Designing a minibinder against a bacterial PilZ domain-containing protein

This site on a bacterial PilZ domain-containing protein mixes oily side chains with charged ones, mostly acidic, across helices, strands and loops. A binder has to cover the oily parts without stranding polar groups away from water. Every structure here is computed rather than measured, as is every verdict on whether binding rises, falls or holds.

Target sequence: MPAQTLRTTLARDAREPVLLDLPTITYAGQSLAIRLVLRLDEQRIWRGKLQFQAAEVDVPRETFEIFCGAREQDLWESVRSLREHHFRDLYRSLE

Starting binder, 65 residues: SFFTERFREKFPPEVKRDPRLFRRAAQEVIEEGLRSPEAFRRNLDELIDFYREMRRRYGDLLDAQ

Folding the sequences together gives this model.
């Protein structure tokens, strides 16, 4: 069986998102913290967006909800397909 | 491309004048293009280009709210 990193995530109501830390990356010589904001909406669609937190920045940058799927595993498959340069490109696109 | 075609369809003049309508339309296009893991892998690079183009052309609308 593959690792079961988030089996217990979100057997809860669609109204409460969860923030999950992803591995940090290096951007322009700085550490960039990355969070997945994960929720189940009222139509039972899993939705996720990325928040990026740079050092000494008060307000994180965030994407639109670029991950979605009828099953949570579909959302996670998309998240895990991202490579480090995709995260950097997404962060850069939010300036 | 998917995002270019959908951008033309979903962003008529009235949407381009209203930041709330603009952001909603952008979210809809993104969701349609990335609904499955296969679509996500296929369209990811084009999504990043779409974000970049939206910021370049319509940054004021994106930042208005």
């Amino acid at each position: 069986m593959p690792a079961q990193t988030l089996r217990t995530t979100l057997a809860r109501d669609a109204r409460e998102p969860v923030l999950l830390d992803l591995p940090t990356i290096t951007y322009a010589g700085q550490s960039l913290a990355i969070r997945l904001v994960l929720r189940l909406d009222e139509q039972r669609i899993w939705r996720g967006k990325l928040q990026f937190q740079a050092a000494e920045v008060d307000v994180p940058r965030e994407t639109f909800e670029i991950f979605c799927g009828a099953r949570e595993q579909d959302l996670w498959e998309s998240v895990r397909s991202l490579r480090e340069h995709h995260f950097r490109d997404l962060y850069r696109s939010l300036e | 491309s998917f995002f270019t075609e959908r951008f033309r369809e979903k962003f008529p003049p009235e949407v381009k004048r209203d930041p709330r309508l603009f952001r909603r339309a952008a979210q809809e296009v993104i969701e349609e293009g990335l609904r499955s893991p296969e679509a996500f892998r296929r369209n990811l690079d084009e999504l990043i280009d779409f974000y970049r183009e939206m910021r370049r052309r319509y940054g004021d609308l994106l930042d208005a709210q």

All swaps are in the binder. Each mutant is made from, and compared with, the best design so far, called the incumbent.

Binder L47 and I48, in helix 3, rest on the target, the first on I66 and the second on D89 and L90. Should L47F with I48E be avoided?

Prediction: Yes, modelled binding drops sharply, and the starting design stays. No reliable pose emerges, so the new contacts are unknown. Glutamate may repel target D89, or phenylalanine may crowd I66.

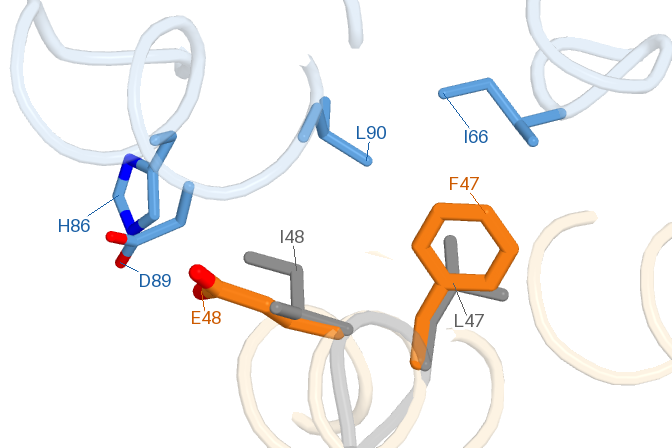
L47F and I48E laid onto the earlier pose, with old side chains gray, new ones orange, and target I66, H86, D89 and L90 blue. Each close-up shows one of several predicted models, with close polar atoms joined by dashes; the text follows the consensus of the predictions, so the two can differ.

Binder S1, at the chain's start, and T4, in helix 1, make no lasting target contact. What would you expect S1N with T4I to do to binding strength?

Prediction: Probably strengthen it greatly, and this mutant becomes the incumbent. Neither new residue engages the target, though binder Y51 now meets target S93. The contacts hardly explain so large a gain.

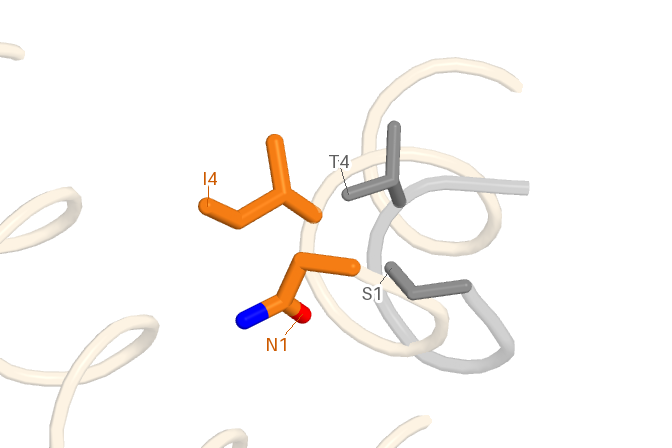
S1N and T4I, with no target residue near enough to draw.

Binder L34, in a loop, lies against target I66, and M54, in helix 3, against target F64. How does predicted affinity change with L34T and M54L?

Prediction: It rises, and both swaps are kept. T34 only grazes target I66 and C68, and L54 grazes F64. Binder F40 and Y51 now reach I66, while Y51 leaves S93. The swaps may let these rings settle differently, but neither can be credited alone.

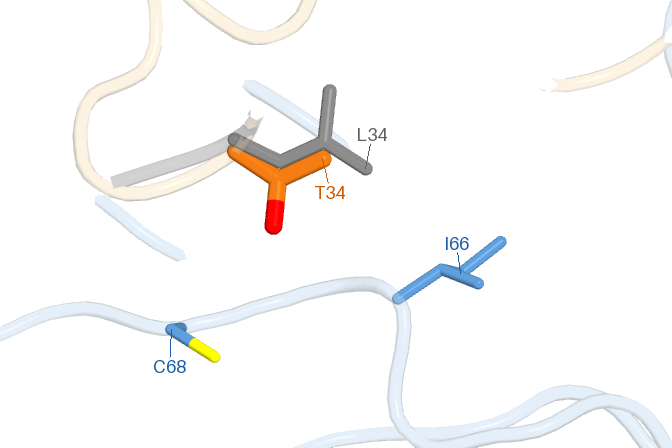
L34T beside target I66 and C68.

Binder loop residue F11 has no steady target partner, and T34 brushes target I66 and C68. How do F11I and T34F affect the thermodynamic favourability of binding?

Prediction: Computed favourability goes down, so the incumbent stands. I11 stays off the target and F34 presses on I66, but binder Y51 loses I66. A bulky loop residue may disturb the packing, or I11 may alter the fold.

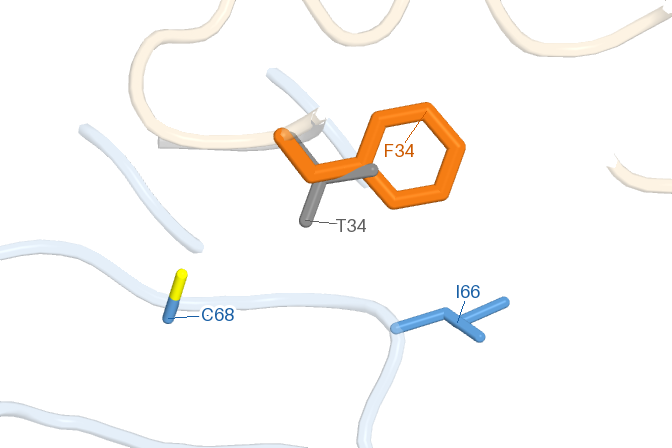
T34F beside target I66 and C68.

Binder Q27, in helix 2, touches target F64 and E65 and hydrogen-bonds to the E65 backbone. Binder P37, in helix 3, meets target D74 and E77. Would binding be better or worse after Q27T and P37H?

Prediction: Far worse in the model, and both are dropped. T27 merely skims F64. H37 keeps E77 and bonds to the target's S78 backbone, but leaves D74. Binder R41 loses its salt bridge to E77, and binder F40 loses I66. These losses plausibly outweigh the new bond.

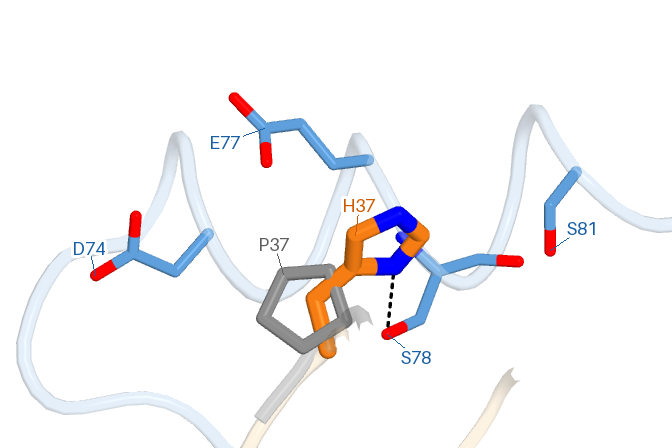
P37H among target D74, E77, S78 and S81.

Binder L44, in helix 3, sits against target L82 and H86. Should L44A be avoided?

Prediction: Not necessarily; computed binding is about level, and the incumbent remains. A44 scarcely reaches L82. Binder D45 gains a hydrogen bond to H86, while binder Q27 loses its hold on target E65, so gains and losses may cancel.

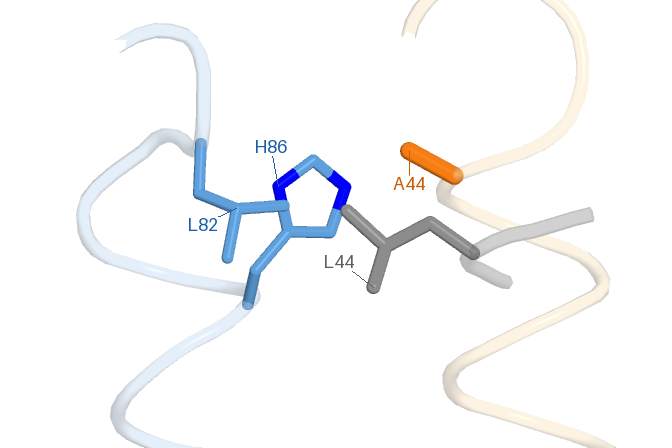
L44A beside target L82 and H86.

Binder Q27 bonds to the target's E65 backbone. Nearby in helix 2, E31 forms a salt bridge with target R47, touches C68 and lies near the like-charged E65. What would you expect of Q27M with E31D?

Prediction: Probably much weaker binding, so neither is kept. M27 touches target F64 and E65, but its side chain cannot make the backbone bond. D31 retains R47 and loses C68. Binder F40 and Y51 also lose target I66 and L90, respectively. The missing amide, the shorter acid or both may be responsible.

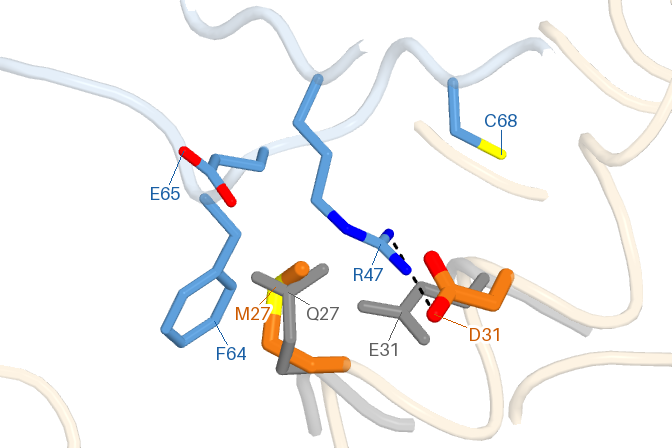
Q27M and E31D with target R47, F64, E65 and C68.

Binder R23, in helix 2, leans on target F64, while R52, in helix 3, just reaches target S93. What change in predicted affinity follows R23H with R52I?

Prediction: It falls, and the incumbent holds. The binder adopts a different pose, with H23 off the target and I52 against target W76. Lost cover over F64 or a new oily contact may favour the shift.

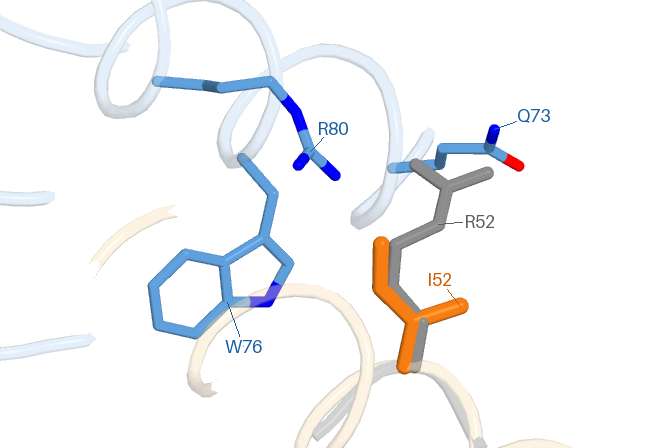
R52I near target Q73, W76 and R80, with the old binder laid onto the new pose.

Binder Q27 and L62, the latter late in helix 3, both touch target F64, and Q27 also bonds to target E65. How is the favourability of binding affected by Q27D with L62I?

Prediction: It goes down in the model, and the mutant is set aside. D27 only grazes F64, I62 has no steady contact, and binder Y51 loses target L90, although binder R52 gains S93. Aspartate lacks glutamine's reach and hydrogen-bond donor, which may matter alongside the thinner cover on F64.

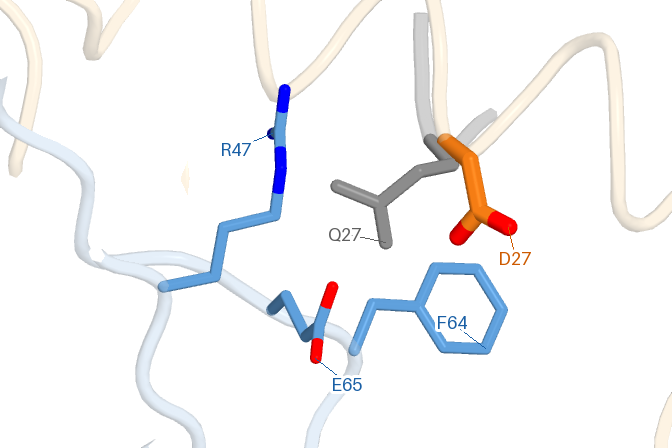
Q27D with target R47, F64 and E65.

Binder L21, in helix 2, makes no lasting target contact. Would the binder bind better or worse after L21E?

Prediction: Neither; binding is expected to be similar, and L21 stays. E21 also lies clear of the target, which probably explains why a charge is tolerated.

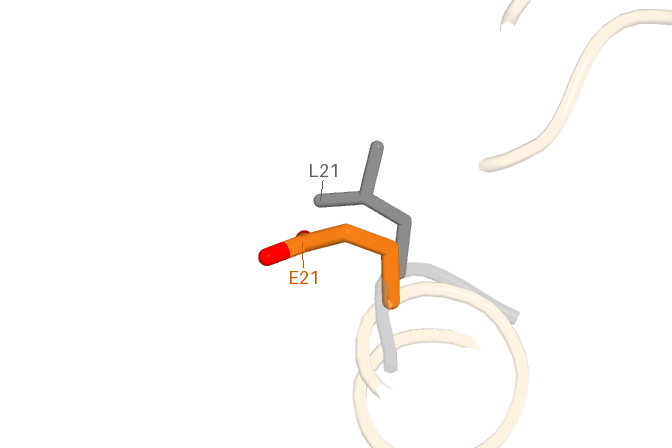
L21E, with no target residue near enough to draw.

Binder L44 contacts target L82 and H86, and binder L62 contacts target F64. Should L44Y with L62Y be avoided?

Prediction: Not necessarily; the pair is computed to be neutral, leaving the incumbent in place. Both tyrosines keep those partners, and Y44 adds a hydrogen bond to the H86 backbone, while binder I48 loses target D89. There seems to be room for the rings, but no net reward.

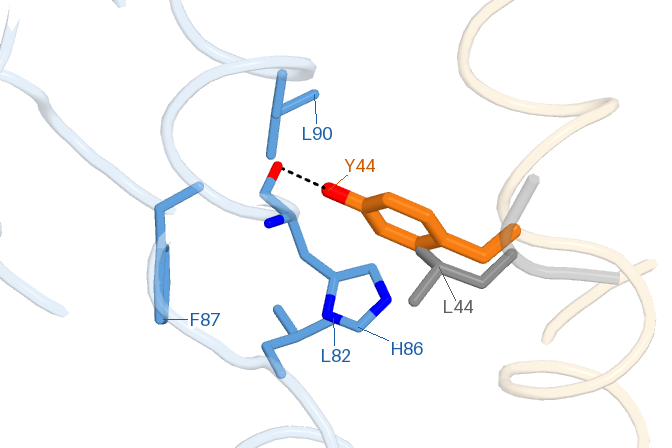
L44Y among target L82, H86, F87 and L90.

Binder Y51, in helix 3, nestles among target T63, F64, I66, L90 and L94 and hydrogen-bonds to the F64 backbone. What, if anything, would you expect Y51H to do to binding?

Prediction: Probably strengthen it, and this mutant takes over. H51 keeps T63, F64, L94 and the backbone bond, giving up I66 and L90. Binder R52, L54 and R55 now settle on target S93, F64 and E95, respectively, while binder Q27 leaves F64 and E31 is no longer close to target E65. The smaller ring may let this stretch of helix fit more closely.

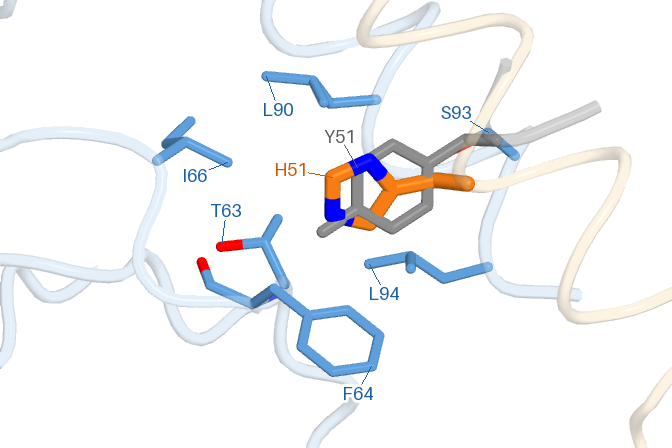
Y51H among target T63, F64, I66, L90, S93 and L94.

Binder T34 lightly touches target I66 and C68. How does predicted affinity respond to T34N?

Prediction: It holds steady, so T34 remains. N34 hydrogen-bonds to the I66 backbone, perhaps only repaying the cost of taking its amide out of water.

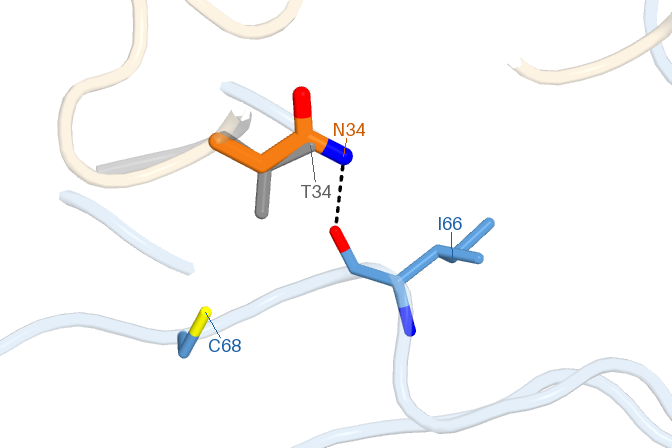
T34N beside target I66 and C68.

Binder F40, in helix 3, fits against target I66, F67, S78 and L82. How does F40Y affect the thermodynamic favourability of binding?

Prediction: Computed favourability goes down, and F40 is retained. Y40 has the same partners, so the contacts do not explain the loss. Its hydroxyl may be buried without a hydrogen-bond partner.

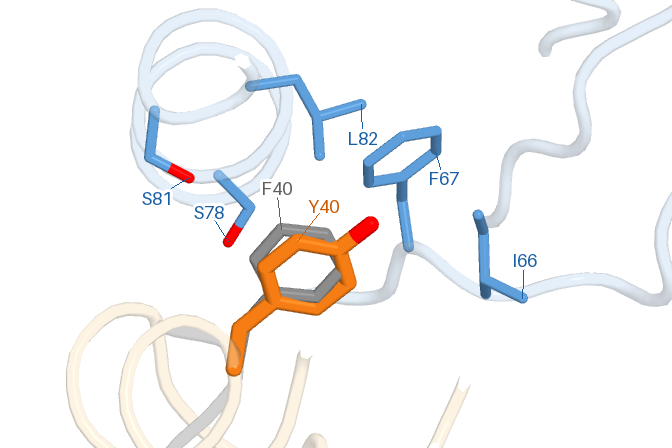
F40Y among target I66, F67, S78, S81 and L82.

Binder R55, in helix 3, lies against target E95. Would binding be better or worse after R55E?

Prediction: Neither; modelled binding is similar, and R55 stays. E55 touches target L94 instead. Tolerance of the reversed charge suggests that attraction to E95 contributes little.

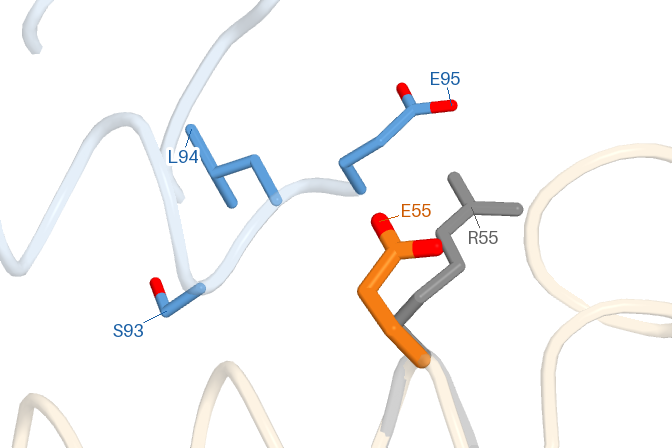
R55E near target S93, L94 and E95.

Binder L44 still rests on target L82 and H86. Should L44S be avoided?

Prediction: Not necessarily; expected binding is about the same, and the incumbent is unchanged. S44 only brushes both residues. Together with alanine and tyrosine, this suggests that the position demands no particular size.

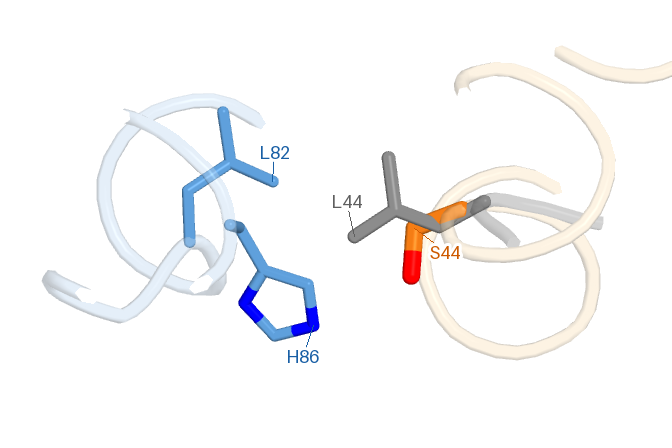
L44S beside target L82 and H86.

The best design overall carries S1N, T4I, L34T, Y51H and M54L, and is predicted to bind far better than the start, with a confidently modelled interface.

Final sequence: NFFIERFREKFPPEVKRDPRLFRRAAQEVIEEGTRSPEAFRRNLDELIDFHRELRRRYGDLLDAQ

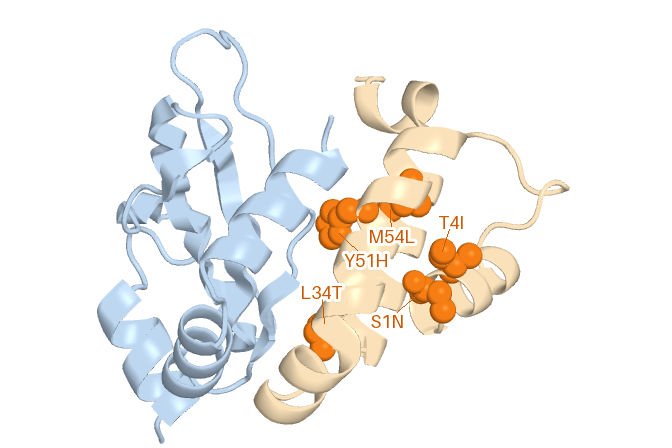
The final complex, with the target pale blue, the binder pale orange and side chains that differ from the start as orange spheres.

The predictions favour a binder that covers target F64 and I66, here using R23, A26, I30, L47, L54 and L62, with phenylalanine rather than tyrosine at binder position 40. At 51 they favour histidine over tyrosine, a smaller ring that still bonds to the target's F64 backbone. They also favour keeping binder Q27 for the target's E65 backbone, E31 and R41 for salt bridges to target R47 and E77, and P37 and I48 for packing, though this evidence comes from contacts and paired swaps. Binder N1 and I4 help as a pair, for unclear reasons.

Binder positions 21, 44 and 55 appear tolerant, and 34 accepts threonine or asparagine. The predictions argue against a hydroxyl on the ring at 40 and, less certainly because other swaps came along, against a bulky ring at 34 or 47, an acid at 48 near target D89, or replacing the arginines at 23 and 52.